# Nanobody design against a dATP/dGTP diphosphohydrolase N-terminal domain-containing protein

The target is a dATP/dGTP diphosphohydrolase N-terminal domain-containing protein from a marine sediment metagenome.

Target sequence: MSREQILNGISVERNRQDGLWGNDFDDKNTPNDWVAYVNNYLAQGAYDGRSEEYTVEKFRIALVKAATICVAAIEAIDRNGKCADRHYDKKENETILEEN

Starting nanobody, numbered sequentially along the chain: DVQLVESGGGVVQPGGSLRLSCVASGYAVSKYIMGWYRQAPGKEREKVAHIFPNGATSYADSAKGRFTISRDESKNTVYLQMNSLRPEDTAAYYCRAVNIFTDGDYWGQGTLVTVSS

Structure prediction before any mutation:
Amino acid sequence: MSREQILNGISVERNRQDGLWGNDFDDKNTPNDWVAYVNNYLAQGAYDGRSEEYTVEKFRIALVKAATICVAAIEAIDRNGKCADRHYDKKENETILEEN
Amino acid sequence: DVQLVESGGGVVQPGGSLRLSCVASGYAVSKYIMGWYRQAPGKEREKVAHIFPNGATSYADSAKGRFTISRDESKNTVYLQMNSLRPEDTAAYYCRAVNIFTDGDYWGQGTLVTVSS
């Protein structure tokens, strides 16, 4: 595939992701969250090589997904001027269980 | 496979409250985008709320201020607290888990909520 075809493939995958969860998820990720997601995709592509079927196709898919997450992160930064603040998100989400 | 089991649905009067539970097995709820969706008769399934791996939440406009999503990692359970219920909240409510890394997309069986006087 040409570079243009590869970039178009990333764009298609980015649109599919946006249909699953949208900007609400992307806008709440901290820099560490984005790094962790990219690293997880890359590790998936490498990890299967020893005791499982590794293929260059699985590695290529991992690379495309990692690149797509990078695109989502850049879009969120450009939209918001910054990444989300971890402390606000954490406190909002921890308190509901005792009302049971 | 991930299994999601909802409970807590029922019949309630307008203005009432219900708490839905979704017990997950096979995977930790903190690793997924967990959500509640609903489908009223004759309508498309729609998002109600999400809770993300980092603990952040998102709500549909119709749910904001009335519904609260939360999770208890020790019980591997996600909740939807629904307050100030209205007849238009009548629907089947579904728990959903999305694994962003495998594209895993799992749904529970649904629990029925009926709001009527």
């Amino acid at each position: 595939m040409s570079r243009e075809q590869i970039l178009n493939g990333i764009s298609v995958e980015r649109n599919r992701q946006d249909g699953l969860w949208g900007n609400d998820f992307d806008d709440k990720n901290t820099p560490n969250d984005w790094v962790a997601y990219v690293n997880n995709y890359l590790a998936q592509g490498a990890y299967d090589g020893r005791s499982e079927e590794y293929t260059v196709e699985k590695f290529r898919i991992a690379l495309v997904k990692a690149a797509t997450i990078c695109v989502a992160a850049i879009e969120a930064i450009d939209r918001n001027g910054k990444c989300a603040d971890r402390h606000y998100d954490k406190k909002e989400n921890e308190t509901i269980l005792e009302e049971n | 496979d991930v299994q999601l089991v909802e409970s807590g649905g029922g019949v309630v009067q307008p203005g009432g409250s219900l708490r839905l539970s979704c017990v997950a097995s096979g995977y930790a709820v903190s690793k997924y985008i967990m959500g509640w969706y609903r489908q009223a008769p004759g309508k498309e399934r729609e998002k109600v709320a999400h809770i993300f791996p980092n603990g952040a939440t998102s709500y549909a406009d119709s749910a904001k201020g009335r519904f609260t999503i939360s999770r208890d990692e020790s019980k591997n359970t996600v909740y939807l607290q629904m307050n100030s219920l209205r007849p238009e909240d009548t629907a089947a409510y579904y728990c959903r888990a999305v694994n962003i890394f495998t594209d895993g997309d799992y749904w529970g069986q649904g629990t029925l909520v009926t709001v009527s006087s």

All structures here are computed, and the effect of each mutation is inferred from a prediction rather than measured.

## CDR2 beside target D24 and K28

The first step, A56->H, is predicted to leave binding about the same. The binder's alanine rests against target K28, and the histidine keeps that contact while adding packing on target H87 and a hydrogen bond to the backbone of target D85. Elsewhere, binder H50 gains a hydrogen bond to target D24, but the backbone of binder T57 loses one to K28. Gains and losses may offset each other, and the starting design remains the current lead.

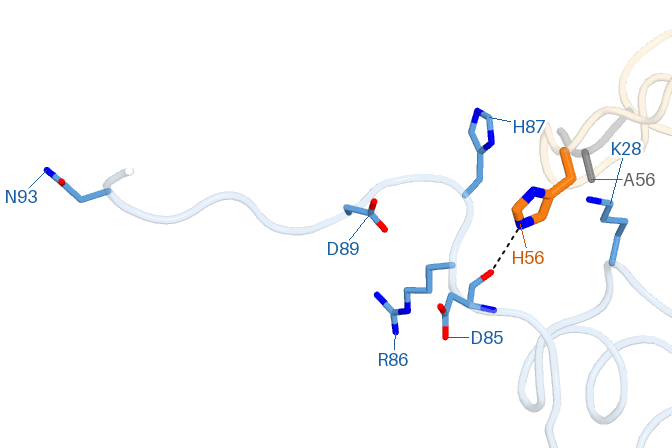
A56->H near target K28, D85 and H87, with the old side chain in gray, the new one in orange and target residues in blue. In every panel, a dashed line is a polar contact in that particular model; the text goes by what most predictions agree on, which may be fewer bonds.

S58->V is predicted to boost binding. The binder's serine packs on target D24 and hydrogen-bonds to it. Valine gives up that bond, and the backbone bond from binder T57 to target K28 also goes, but the new side chain lies against both D24 and K28. Even charged residues offer carbon atoms to pack on, and covering these seems more useful here than the polar contacts. The variant becomes the current lead.

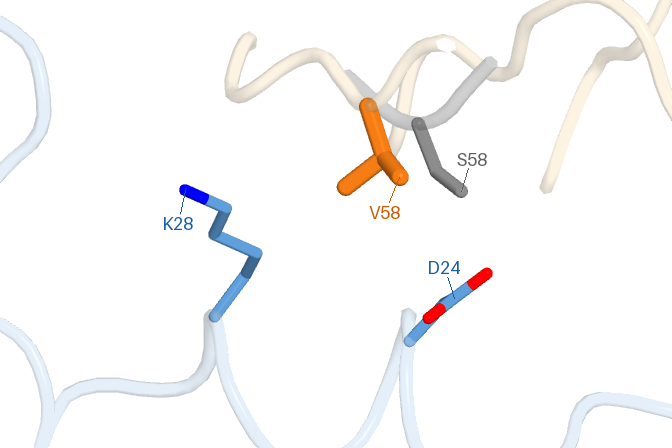
S58->V beside target D24 and K28.

With V58->G, predicted affinity is much lower, and the model no longer places the nanobody with confidence. Glycine has no side chain to lay against target D24 and K28, and it loosens the backbone as well. The order of valine, then serine, then glycine suggests that this position benefits from some bulk. V58 stays.

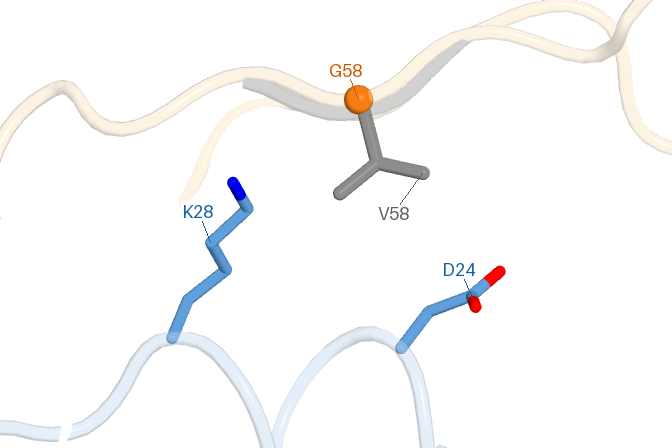
V58->G laid onto the earlier design's pose, with target D24 and K28.

F52->L is predicted to destabilize the complex severely. In the current lead, the binder's phenylalanine spans target D24, F25 and K28, whereas the leucine variant has no reliable binding mode. Leucine is also hydrophobic, so the missing feature is probably the broad, flat ring. The mutation is dropped.

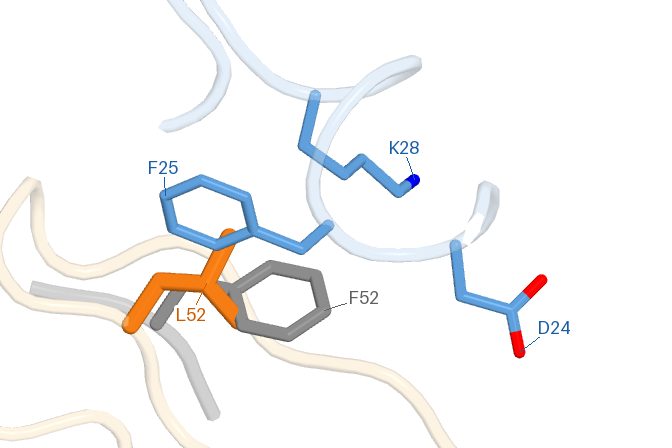
F52->L next to target D24, F25 and K28.

## Contacts with target L20 and H87

The predicted effect of D105->G is strongly negative. This CDR3 aspartate packs on target L20, and without it the docking becomes uncertain. So modest a contact hardly explains the size of the loss. The aspartate may also help shape CDR3, which glycine would make more flexible. The current lead keeps D105.

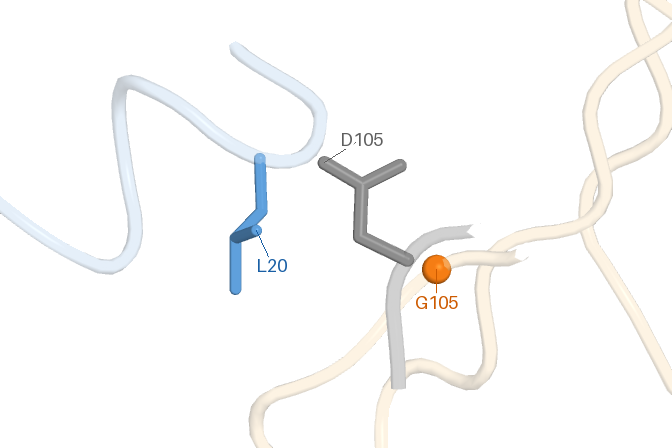
D105->G beside target L20.

G55->L, in CDR2, is predicted to be tolerated, with no clear gain or loss. The binder's glycine only grazes target H87, and the leucine forms no persistent contact with the target. The added bulk apparently finds nothing to pack against, and it is not carried forward.

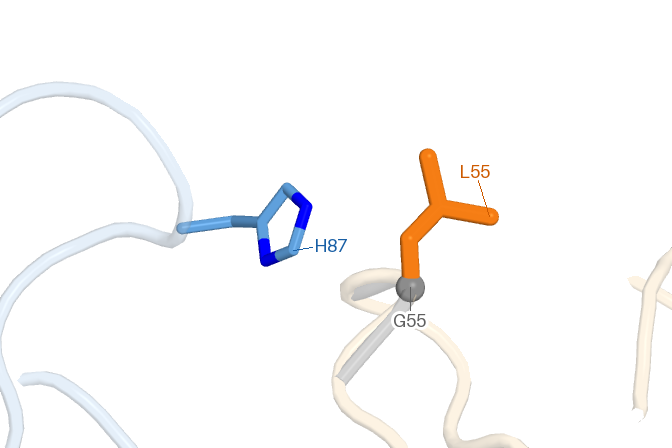
G55->L near target H87.

R96->I is predicted to be highly damaging. The arginine, at the base of the binder's CDR3, only brushes target L20, yet the isoleucine variant cannot be placed with any certainty. The contacts do not explain this. A long, charged side chain may support the loop in a way that a branched hydrophobic one cannot. R96 is retained.

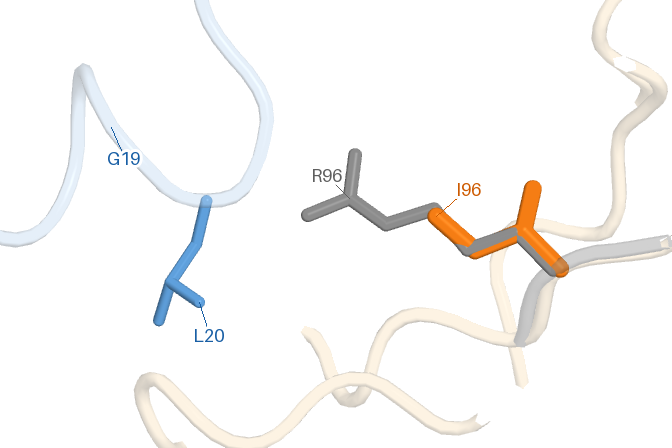
R96->I laid onto the earlier design's pose, with target G19 and L20.

## The target surface from E13 to F25

D103->Y is predicted to boost binding greatly. The binder's aspartate forms salt bridges with target R16 and K65 and packs on L20, but it also sits close to the like charge of target E13. Tyrosine hydrogen-bonds to E13 and Q17 and packs against both, as well as against R16, L20, W21 and K65. Binder R96 also gains a hydrogen bond to the backbone of L20. Removing the repulsion and filling the site with a polar-tipped ring appears to outweigh the lost salt bridges. This design becomes the current lead.

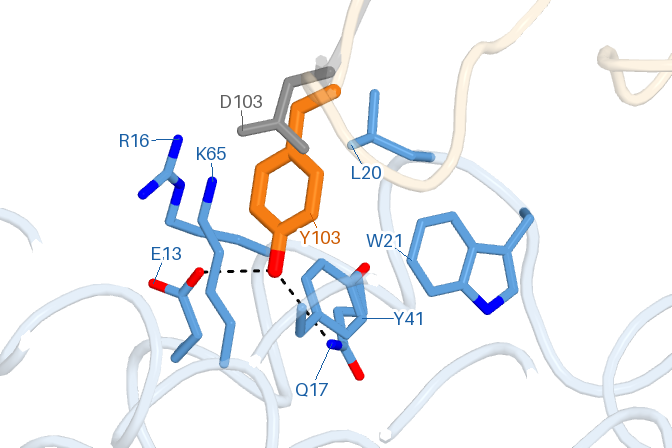
D103->Y among target E13, R16, Q17, L20, W21 and K65.

R96->Q is predicted to diminish binding. The binder's arginine now hydrogen-bonds to the backbone of target L20, while the shorter, neutral glutamine makes no lasting contact with the target. Polarity alone seems insufficient without arginine's reach or charge, so R96 stays.

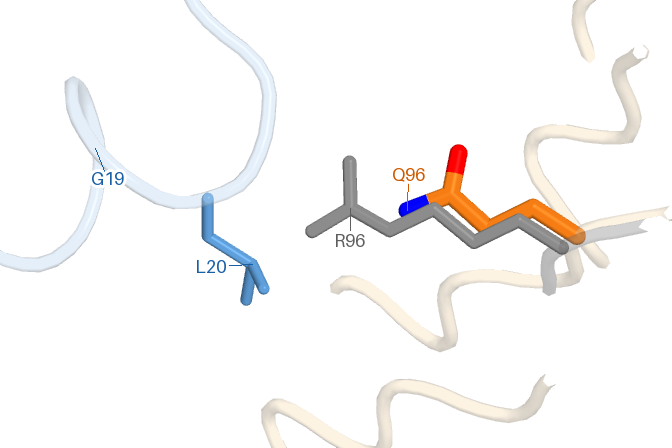
R96->Q near target G19 and L20.

For Y103->W, predicted affinity is far lower, and the model finds no dependable arrangement of the complex. Tryptophan is aromatic, but it is wider than tyrosine and lacks its hydroxyl. It probably cannot fit among target R16, L20 and W21 while reproducing the hydrogen bonds to E13 and Q17. The tyrosine is kept.

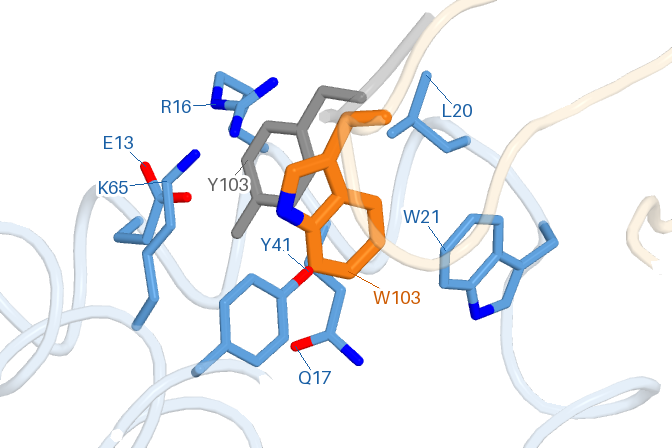
Y103->W with target E13, R16, Q17, L20 and W21.

In CDR2, F52->S has a strongly negative predicted effect. A small, polar side chain replaces the ring that covers target D24, F25 and K28, and the nanobody's placement again becomes doubtful. Together with the leucine result, this points to a need for aromatic surface at binder position 52. The current lead is unchanged.

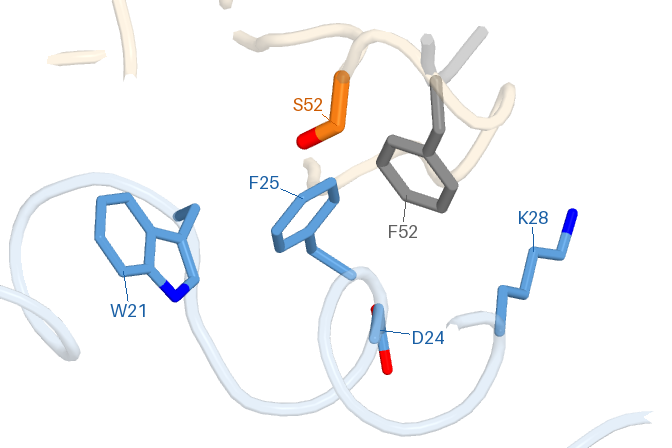
F52->S near target W21, D24, F25 and K28.

Y103->N is predicted to destabilize the complex substantially. The binder's asparagine hydrogen-bonds to target R16 and packs on R16 and L20, but it loses the tyrosine's contacts with E13, Q17, W21 and K65. Since asparagine is neutral, relief of the repulsion with E13 is unlikely to be all that tyrosine offers. The mutation is set aside.

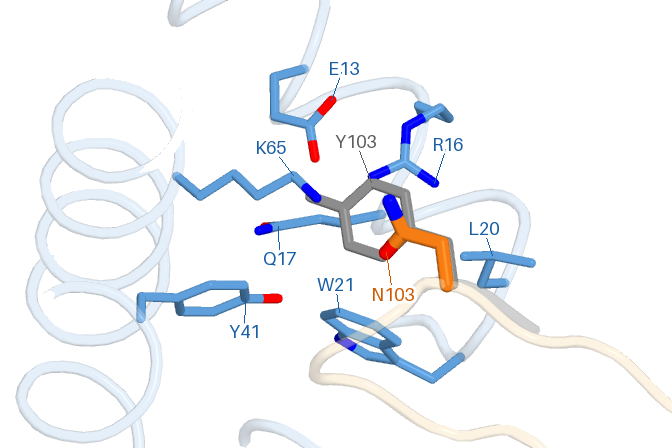
Y103->N among target E13, R16, Q17, L20 and W21.

Y103->G is predicted to diminish binding sharply. Glycine makes only glancing contact with target R16 and L20, and the ring's packing and the hydrogen bonds to E13 and Q17 disappear. With both smaller and larger residues faring poorly, the site appears closely matched to tyrosine, which stays.

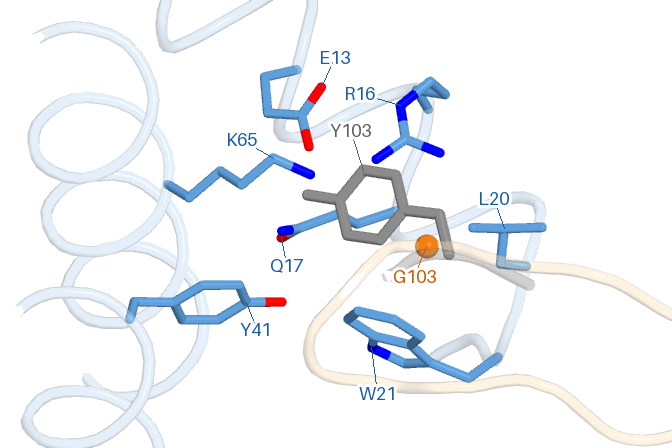
Y103->G with target E13, R16, Q17, L20 and W21.

## Around target F25, D33 and Y37

F101->V is predicted to be damaging. The CDR3 phenylalanine lies across target Y37, N40 and Y41. Valine keeps N40 and picks up packing and a backbone hydrogen bond with target Q44, but it no longer packs on either tyrosine. Binder Y103 gains contact with Y41, which apparently does not make up for the lost ring-to-ring packing. F101 is retained.

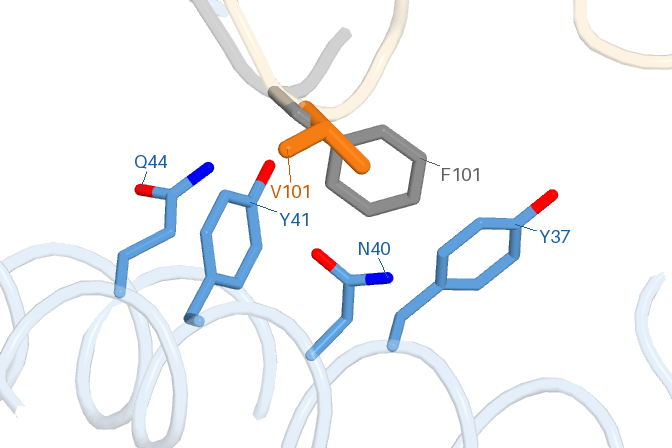
F101->V beside target Y37, N40, Y41 and Q44.

P53->M is predicted to stabilize the complex. The CDR2 proline scarcely reaches target F25, whereas methionine packs on both F25 and Y37. The backbone of binder F101 also gains a hydrogen bond to target Q44. A long, flexible, nonpolar side chain plausibly suits this spot because it can adapt to the aromatic rings. The variant becomes the current lead.

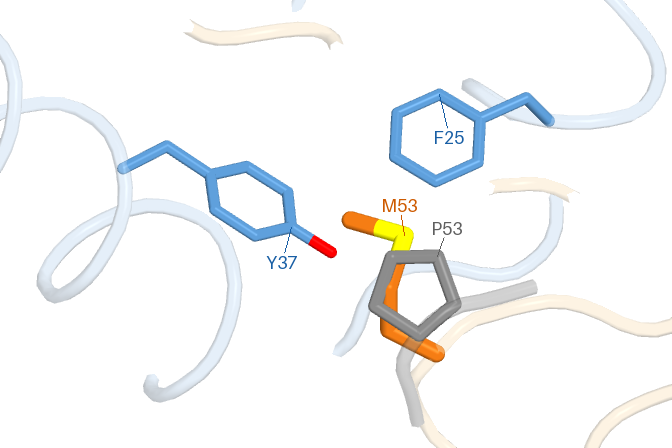
P53->M next to target F25 and Y37.

With N54->R, predicted affinity is lower. The binder's asparagine hydrogen-bonds to target D33 and to the backbone of target K28. Arginine packs on D33 and forms a salt bridge with it, but the bond to K28 is lost, as is one between the backbone of binder G55 and target H87. A short amide that holds the loop close seems more valuable than the charge pair, so N54 stays.

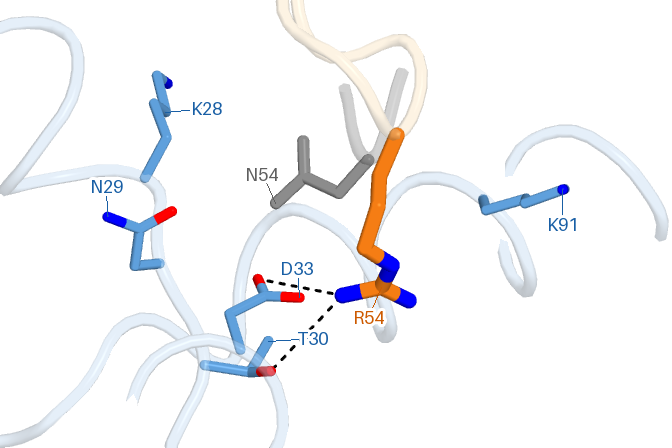
N54->R near target K28, N29 and D33.

F52->P is predicted to diminish binding. Proline keeps the packing on target F25 but loses D24 and K28. Other binder residues partly fill in, with H50 packing on D24 and F25, and K47 forming a salt bridge with D24. The predicted loss is milder than with leucine or serine, although those were tested on earlier leads and are not strictly comparable. None of them matches the ring, and F52 is kept.

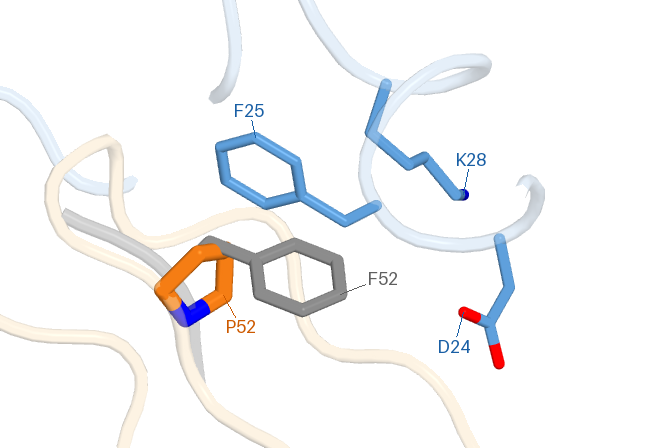
F52->P beside target D24, F25 and K28.

## CDR3 beside target Y41 and L20

The predicted effect of I100->F is negative. The binder's isoleucine packs on target W21, F25 and Y37, and its backbone hydrogen-bonds to Y41. Phenylalanine keeps all of this and adds packing on target Y41 and I69, but the nanobody shifts on the target. The larger ring may fit only by displacing the binder from a better position. The current lead keeps I100.

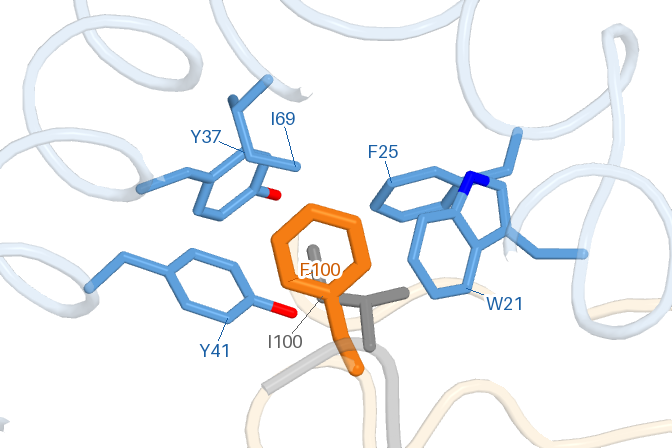
I100->F among target W21, F25, Y37, Y41 and I69.

R96->L is predicted to be severely damaging. Leucine's side chain cannot supply the arginine's hydrogen bond to the backbone of target L20, and the model gives no trustworthy placement. Isoleucine fared similarly before that bond appeared, so the binder's arginine probably has a further role, perhaps in supporting CDR3. The mutation is not adopted.

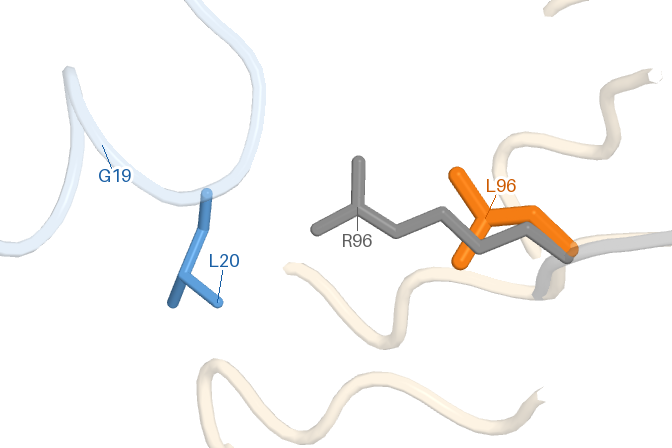
R96->L laid onto the earlier design's pose, with target G19 and L20.

## What this target wants from a binder

The best design overall carries P53->M + S58->V + D103->Y. Its predicted binding is much stronger than that of the starting nanobody, and its interface is modelled with confidence.

Its sequence is: DVQLVESGGGVVQPGGSLRLSCVASGYAVSKYIMGWYRQAPGKEREKVAHIFMNGATVYADSAKGRFTISRDESKNTVYLQMNSLRPEDTAAYYCRAVNIFTYGDYWGQGTLVTVSS

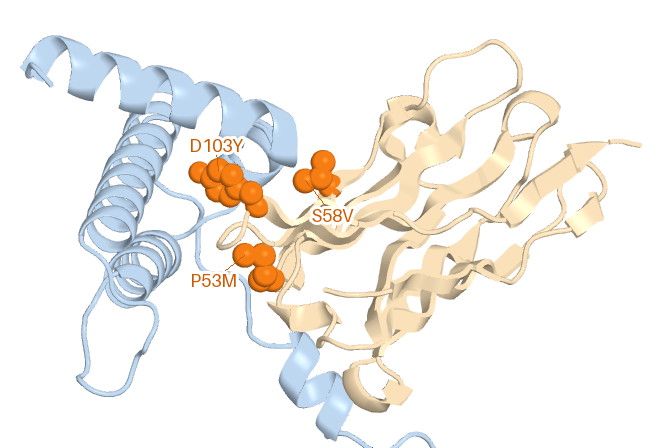
The whole final complex, with the target in pale blue, the binder in pale orange and the side chains that differ from the start as orange spheres.

The predictions favor well-fitted hydrophobic coverage of the target's aromatic residues W21, F25, Y37 and Y41. Binder I100 sits among them and does better than a bulkier ring, while F101 does better than a small branched side chain. A long, flexible methionine suits binder position 53, and I33, which was never varied, adds packing on W21 and F25. Beside target D24 and K28, the preference is for phenylalanine at binder position 52 and a compact nonpolar residue, valine, at 58.

The largest predicted gain comes from tyrosine at binder position 103, which packs along the target helix from E13 to W21 and hydrogen-bonds to E13 and Q17. The other polar positions favor their original residues: N54 against target D33 and the K28 backbone, and R96 and D105 beside target L20. Binder positions 55 and 56 each tolerate the larger residue tried, without a predicted benefit.

The changes to avoid are removing the rings at binder positions 52, 101 and 103, enlarging 100 or 103, putting glycine at 58 or 105, and replacing R96, especially with a hydrophobic residue. Charge pairing alone is a poor guide here: at both 54 and 103, the predictions favor a neutral side chain that fits and hydrogen-bonds over one that forms a salt bridge.